Antibody Fv variants against a DUF6898 protein

The target is a DUF6898 domain-containing protein from Rhodospirillales.

Target sequence: MVGNRAPGKGQTAGNGAGNGVGEVLFEFQRVGSYLKVMAIDPVTATEVSVVGPATGSLELLKRTAISKLQFVLKRDAAKR

Starting Fv, numbered sequentially along each chain: VH: QVQLVQSGAEVKKPGSSVKVSCKASGYTIIIHSLHWVRQAPGQGLEWMGIIDPFNDNAYYNQRFKGRVTITADESTSTAYMELSSLRSEDTAVYYCAREQMSNNYLEYWGQGTLVTVSS VL: DIVMTQTPLSLSVTPGQPASISCRSSQSLLSSNGINYLHWYLQKPGQSPQLLIYKASNRLSGVPDRFSGSGSGTDFTLKISRVEAEDVGVYYCMQSHQIPYTFGQGTKLEIK

The predicted pose of the binder on its target:
């Protein structure tokens, strides 16, 4: 069983700095042979998820999730 | 007002293929995963597969392995499910459905597309 | 695959009376994050399925409060406190704990 980490204060990937996204919280869920990575902007409470192979790079999936979050936040700002 | 609108009913012969479309409106298609679920006449629901259109990863129920292809086209806001080597037991209503973000449930469903496979 | 078993498969209920539908899974649906990935759908005659309850007990916005869900692990229940004519259709439980997602066989609710 690959557990999700608890939403991660201790392992939060804060790699959103400089990309228009501050600290990002992550949550993980294994779905069979796949991994679902959730990324949450705690300022706006916006959250997104991506799905990728469980055997792939967790860091790549986290970066993909951050990219998706940035896309959503930019789209929401542009709609104002 | 999220809406998923599917292509019309199809009648197919055994051994052929069908491609059902699902046009999304009211949201940006690459943000949410899309699923396909079918229902044979008088029967229950059967999950076929998922696509994450953000990275184009698709994953399938193994019972359809090799026969199902799920794709999405951001430029037209449309997802597709193609089922090949059709058999009479593939006669069903095919639904697309949008997964709610991080919660793994299917909140919005298309109207369904009846595919009839008969000789 | 996780097998989902619903009981009963059909119900005939006098309007205003309660109804209860059971869903049992062959494996626990409780994730390590404390969430049960079990959902309830209603398919009214001639319509697409519609979500009623998500994550075992959360009512979707707009769903009447006479619908409630409960349970954890492998045993789940959908209750309708007072059945109305608009509740006619087939009820399905679905698990999204693992791929492939799987549904129960359905419970047909009729008014008698």
């Amino acid at each position: 069983m690959v557990g999700n980490r608890a939403p991660g204060k201790g392992q939060t990937a804060g790699n959103g700095a400089g990309n228009g996204v501050g600290e990002v919280l992550f949550e993980f869920q294994r779905v069979g042979s796949y991994l679902k990575v959730m990324a949450i902007d705690p300022v706006t409470a916006t959250e997104v998820s991506v799905v990728g192979p469980a055997t792939g790079s967790l860091e790549l999936l986290k970066r993909t999730a951050i990219s998706k979050l940035q896309f959503v936040l930019k789209r929401d700002a542009a709609k104002r | 007002q999220v809406q998923l609108v599917q292509s019309g009913a199809e009648v197919k012969k055994p051994g052929s293929s069908v491609k059902v479309s699902c046009k999304a409106s009211g949201y940006t298609i690459i943000i949410h995963s899309l699923h396909w679920v079918r229902q044979a006449p008088g029967q229950g629901l059967e999950w076929m597969g998922i696509i994450d259109p953000f990275n184009d990863n698709a994953y399938y129920n193994q019972r359809f392995k090799g026969r199902v292809t799920i794709t999405a086209d951001e430029s037209t806001s449309t997802a597709y499910m193609e089922l090949s080597s059709l058999r009479s037991e593939d006669t069903a209503v095919y639904y697309c459905a949008r997964e709610q973000m991080s919660n793994n449930y299917l909140e919005y469903w298309g109207q369904g597309t009846l595919v009839t496979v008969s000789s | 695959d996780i097998v989902m078993t619903q009981t009963p498969l059909s119900l005939s209920v006098t309007p205003g009376q309660p109804a209860s539908i059971s869903c049992r899974s062959s494996q626990s649906l409780l994730s390590s994050n404390g969430i049960n990935y079990l959902h309830w759908y209603l398919q009214k005659p001639g319509q697409s399925p519609q979500l009623l309850i998500y994550k075992a007990s959360n009512r979707l916005s707009g769903v009447p409060d006479r619908f409630s869900g409960s349970g954890s692990g492998t045993d789940f229940t959908l209750k309708i406190s007072r059945v109305e004519a608009e509740d006619v259709g087939v009820y399905y439980c679905m698990q999204s704990h693992q791929i492939p997602y799987t549904f129960g066989q359905g419970t047909k609710l009729e008014i008698k």

All structures and binding changes here are computed from modelled interfaces, not measured.

Candidate 1 combines heavy I31Y, D52Y and Y59V. Heavy I31 contacts target K68, F71 and V72, heavy D52 bonds to target K68 and the V51 backbone, and heavy Y59 rests on target Y34, V51 and G52. Bottom line: far poorer predicted binding. No reliable pose emerges, so lost charge pairing and crowding are only possible causes.

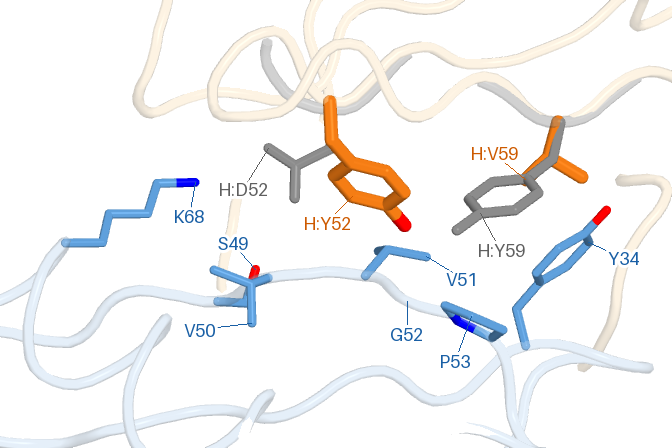
Heavy Y59V and D52Y overlaid on the parent's pose near target Y34, V51 and K68, with old side chains gray, new ones orange and target residues blue. Throughout, dashed lines are the polar contacts of just the one model drawn; a bond that most other predictions lack is treated as absent in the text.

Candidate 2 pairs heavy D52T, at the salt bridge to target K68, with heavy N104Q, where asparagine hydrogen-bonds to target Q29 and K36. Introduced into the parent, they severely compromise predicted affinity. The pose is uncertain, though threonine cannot supply the charge that suits a lysine.

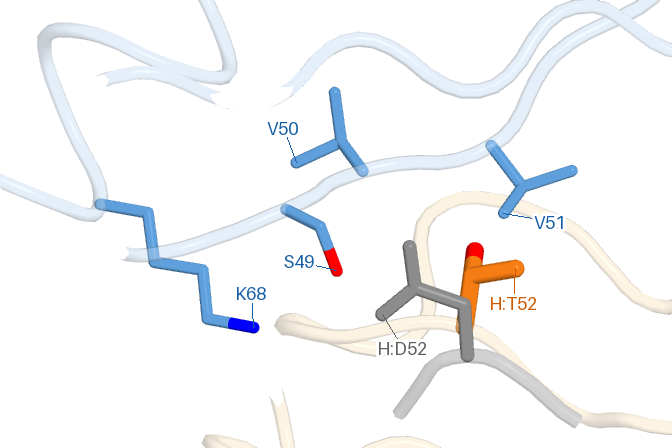
Heavy D52T near target V51 and K68.

Candidate 3 carries heavy M101W, heavy N104L and light N33Y. Heavy M101 lies against target E47 and V48, its backbone bonding to K36 and S49. Heavy N104 bonds to target Q29 and K36, and light N33 to target E27. The set is predicted to be highly detrimental to binding. The model cannot place this Fv reliably, leaving the cause open.

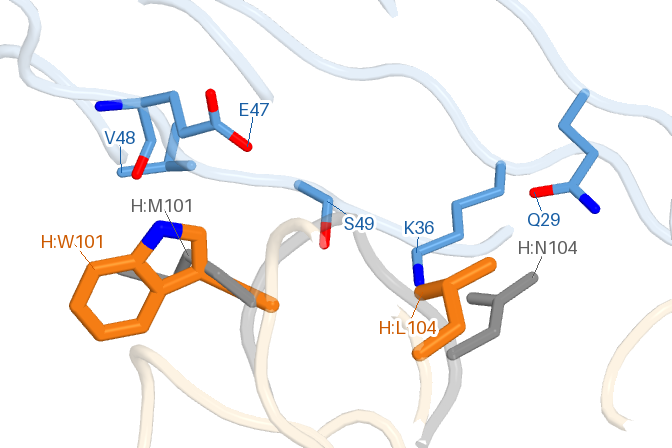
Heavy M101W and N104L overlaid on the parent's pose near target Q29, K36 and E47.

Candidate 4 makes heavy I31Q, where isoleucine meets target helix residues F71 and V72, and heavy E99L, where glutamate pairs with target K36. With these replacements, predicted affinity falls. There is no dependable pose, but leucine may leave that lysine's charge uncompensated.

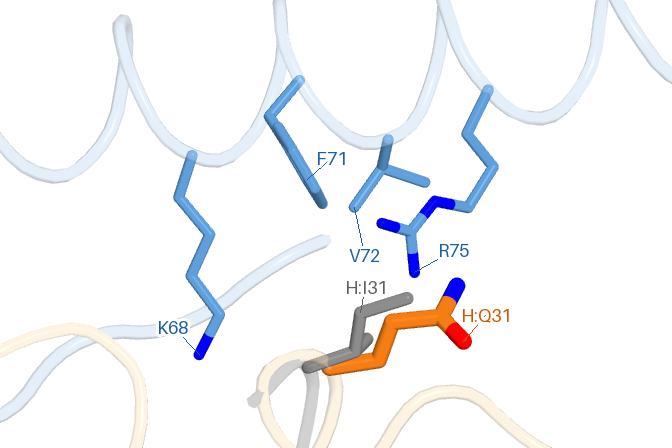
Heavy I31Q near target K68, F71 and V72.

Candidate 5 has heavy S102R and light S31L. The heavy serine hydrogen-bonds to target E47, while the light one grazes target Q29. Bottom line on the pair: greatly improved predicted binding, making this the parent. Heavy R102 forms salt bridges with target E27 and E47, leans on M38 and bonds through its backbone to Q29. Light L31 makes no lasting contact, so arginine's reach to both acids is the likelier cause, although it is not tested alone.

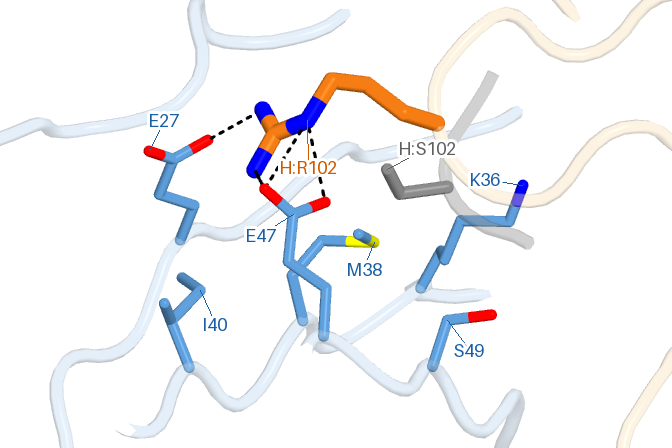
Heavy S102R near target E27, M38 and E47.

Candidate 6 joins heavy I31V, at the contact with target K68, F71 and V72, to heavy N55D, where asparagine bonds to the target V51 backbone. In the parent, they give a reduced predicted affinity. Heavy V31 only brushes target K68 and V72, heavy D55 only brushes target T64, and heavy D52 loses its bond to target V51. Valine may be too short, and a second acid may unsettle CDR-H2.

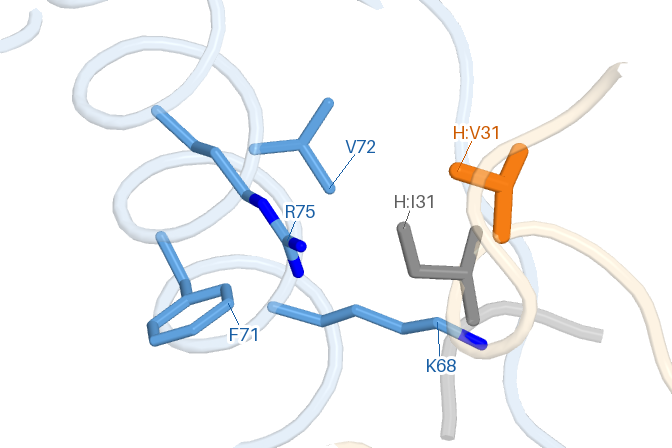
Heavy I31V near target K68 and V72.

Candidate 7 brings heavy M101I, light H97Y and light I99T. Heavy M101 contacts target K36, M38 and E47 through S49, light H97 skims target R30 through G32, and light I99 covers target V31 and Y34. Together they are predicted to be roughly neutral for binding, and the parent stays. Heavy I101 keeps the backbone bond to target K36, and light T99 retains the packing while adding hydrogen bonds to target V31 and S33. Bonds lost elsewhere to target Q29 may offset these.

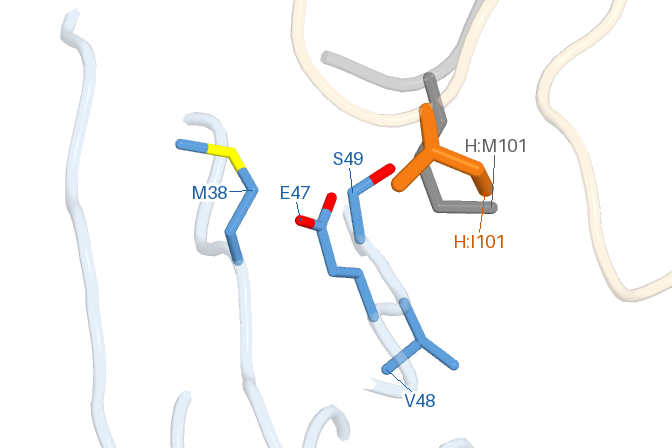
Heavy M101I near target E47, V48 and S49.

Candidate 8 contains heavy D52W and F54L. The aspartate holds target V51 and K68, and the phenylalanine lies along target T64, S67 and K68. So modified, the binder's predicted affinity drops steeply. No trustworthy pose results. Plausibly, tryptophan crowds a site suited to an acid while leucine covers less of the helix.

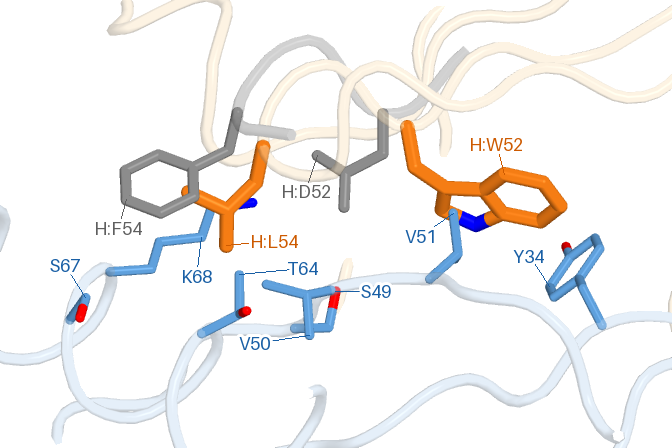
Heavy D52W and F54L overlaid on the parent's pose near target V51, T64 and K68.

Candidate 9 makes heavy D52N, heavy R102N and light Y37H. Heavy D52 pairs with target K68, heavy R102 with target E27 and E47, and light Y37 hydrogen-bonds to target Q29. Bottom line: much weaker predicted binding. The contacts are unresolved, but neutral amides cannot preserve those salt bridges, which suggests that charge matters.

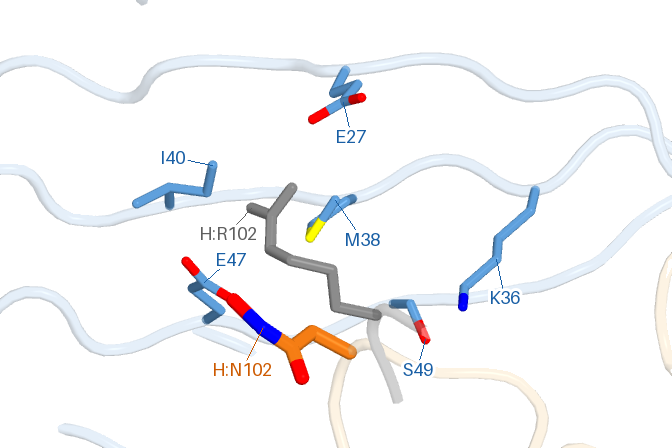
Heavy R102N near target E27 and E47.

Candidate 10 combines heavy N55L, heavy N104I and light S32G. Heavy N55 bonds to the target V51 backbone and heavy N104 to target Q29 and K36, while light S32 has no stable contact. Introduced together, they leave predicted affinity badly compromised. Heavy L55 now rests on target V50 and T64, and heavy I104 on target Q29 and K36, without the hydrogen bonds. Heavy T28 and I31 also lose bonds to the target helix. Nonpolar packing seems a poor substitute for this polar network.

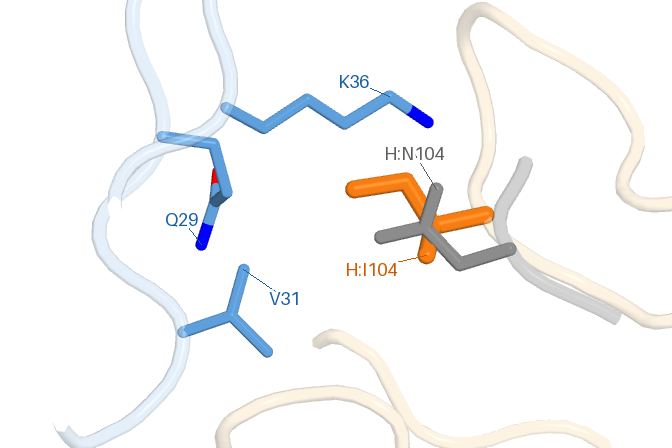
Heavy N104I near target Q29 and K36.

Candidate 11 pairs heavy N104R, at the bonds to target Q29 and K36, with light L31R, where leucine has no regular partner. Applied to the parent, the pair is predicted to be about neutral for binding and is not kept. Heavy R104 still bonds to target Q29 and touches V31, and light R31 bonds to the target R30 backbone. These may compensate for the lost bond to target K36.

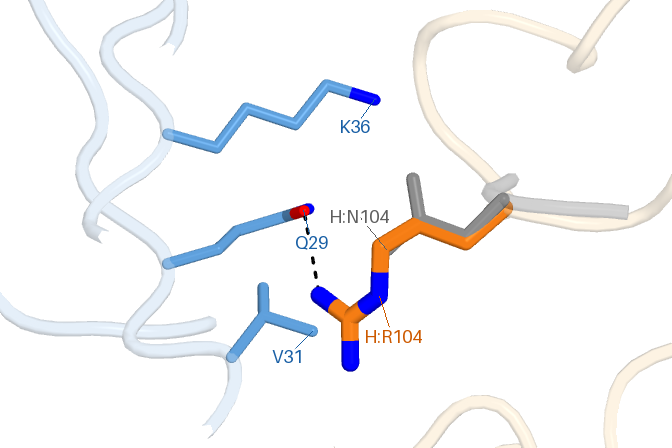
Heavy N104R near target Q29, V31 and K36.

Candidate 12 carries light N33K and Y101E. In this parent light N33 has no persistent contact, while light Y101 touches target V31 and hydrogen-bonds to Y34. With both changes, predicted affinity holds about steady, and the parent stays. Light K33 remains unengaged, and light E101 keeps the bond to target Y34, suggesting that the ring is dispensable.

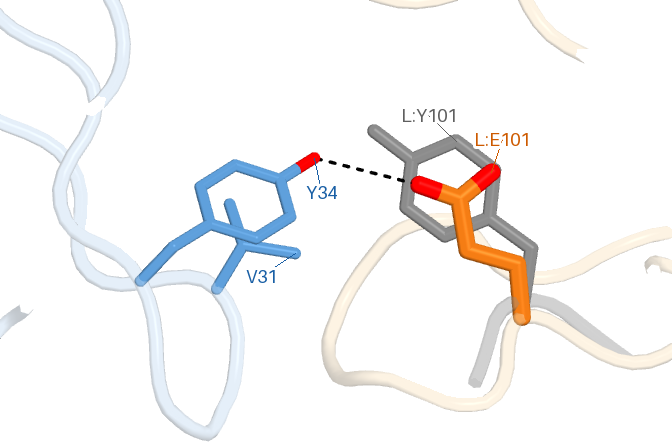
Light Y101E near target V31 and Y34, with the parent overlaid on the new pose.

Candidate 13 has heavy I31M, heavy D52S and light I99M. Heavy I31 sits on the target helix, heavy D52 holds target V51 and K68, and light I99 meets target V31 and Y34. Bottom line on these: poorer predicted binding. Heavy M31 touches target V48 and V72 but loses the backbone bond to K68, and heavy S52 loses the salt bridge. Light M99 keeps the same partners, so the heavy replacements are the likelier cause.

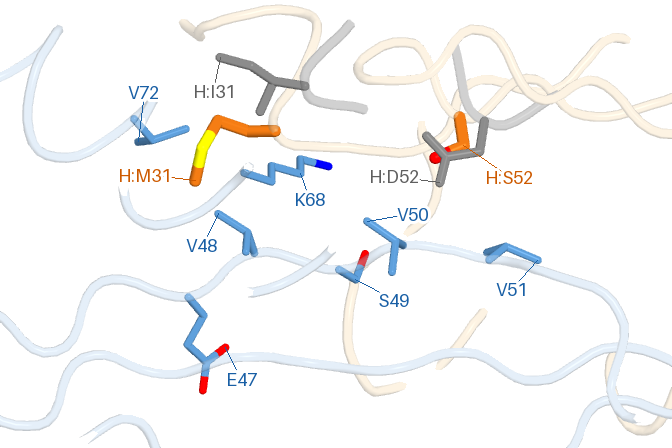
Heavy I31M and D52S near target V48, V51, K68 and V72.

Candidate 14 brings heavy T28E, heavy D52E and light L31S. Heavy T28 touches target F71 and hydrogen-bonds to R75, heavy D52 holds target V51 and K68, and light L31 is unengaged. Introduced into the binder, they give an improved predicted affinity, and all carry forward. Heavy E28 forms a salt bridge with target R75, while heavy E52 keeps the bridge to target K68 and rests on V50 and V51. The restored light S31 has no stable contact. The added charge pair and packing may outweigh hydrogen bonds lost to target V51 and Q29.

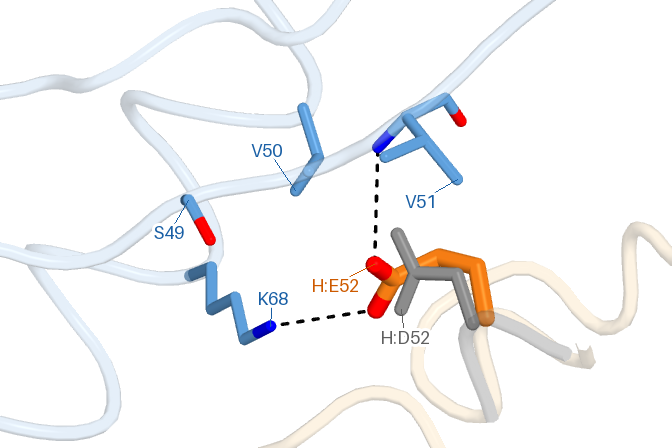
Heavy D52E near target V50, V51 and K68.

Candidate 15 makes light H97N and I99M. The histidine skims target R30 through G32, and the isoleucine rests on target Y34. Through these replacements, predicted affinity rises, and this becomes the parent. Both new residues keep the old partners and some contacts elsewhere disappear, so the contacts do not explain the gain.

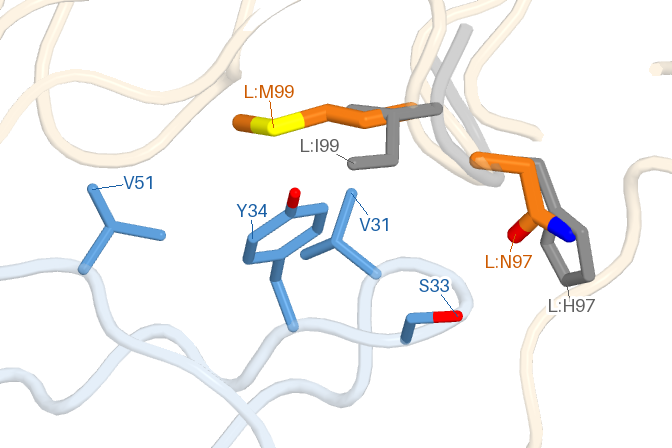
Light I99M and H97N near target V31 and Y34.

Candidate 16 combines light N33E, where asparagine is unengaged, with light Y37F, where tyrosine lies against target Q29. Applied to the parent, they are predicted to leave binding about the same and are not kept. Light E33 only grazes target F28, and light F37 preserves the packing on target Q29, so the hydroxyl appears unnecessary here.

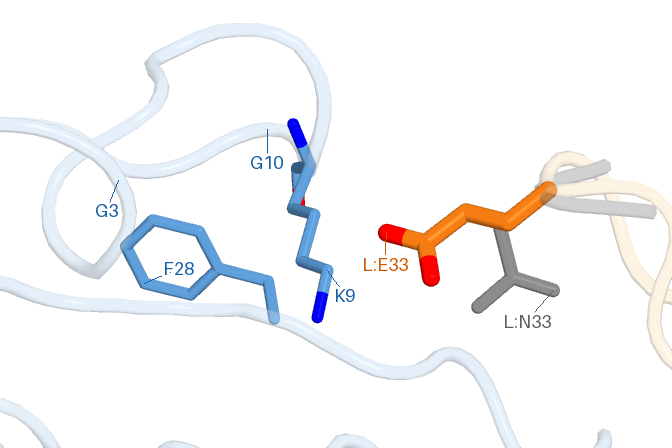
Light N33E near target K9 and F28.

The best design is candidate 15, with a confidently modelled interface and far better predicted binding than the start. It carries heavy T28E, D52E and S102R with light H97N and I99M.

Final sequence: VH: QVQLVQSGAEVKKPGSSVKVSCKASGYEIIIHSLHWVRQAPGQGLEWMGIIEPFNDNAYYNQRFKGRVTITADESTSTAYMELSSLRSEDTAVYYCAREQMRNNYLEYWGQGTLVTVSS VL: DIVMTQTPLSLSVTPGQPASISCRSSQSLLSSNGINYLHWYLQKPGQSPQLLIYKASNRLSGVPDRFSGSGSGTDFTLKISRVEAEDVGVYYCMQSNQMPYTFGQGTKLEIK

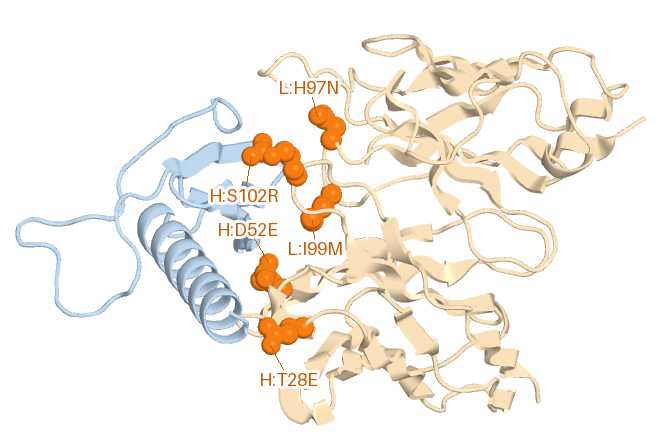
The final complex, with the target pale blue, the binder pale orange and side chains that differ from the start as orange spheres.

The predictions favor a binder that matches this target's charges: arginine at heavy 102 for target E27 and E47, and acids at heavy 28, 52 and 99 for target R75, K68 and K36, respectively. Around these, they favor hydrophobic heavy I30, I31 and F54 along the target helix, heavy Y59 and light M99 on target Y34, methionine or isoleucine at heavy 101, and a hydrogen-bonding asparagine or arginine at heavy 104 for target Q29. Light 31, 33 and 101 appear more tolerant.

Since every candidate changes several residues, these preferences are inferences. The predictions argue against removing the charge at heavy 52, 99 or 102, making heavy 55 or 104 nonpolar, and replacing heavy I31.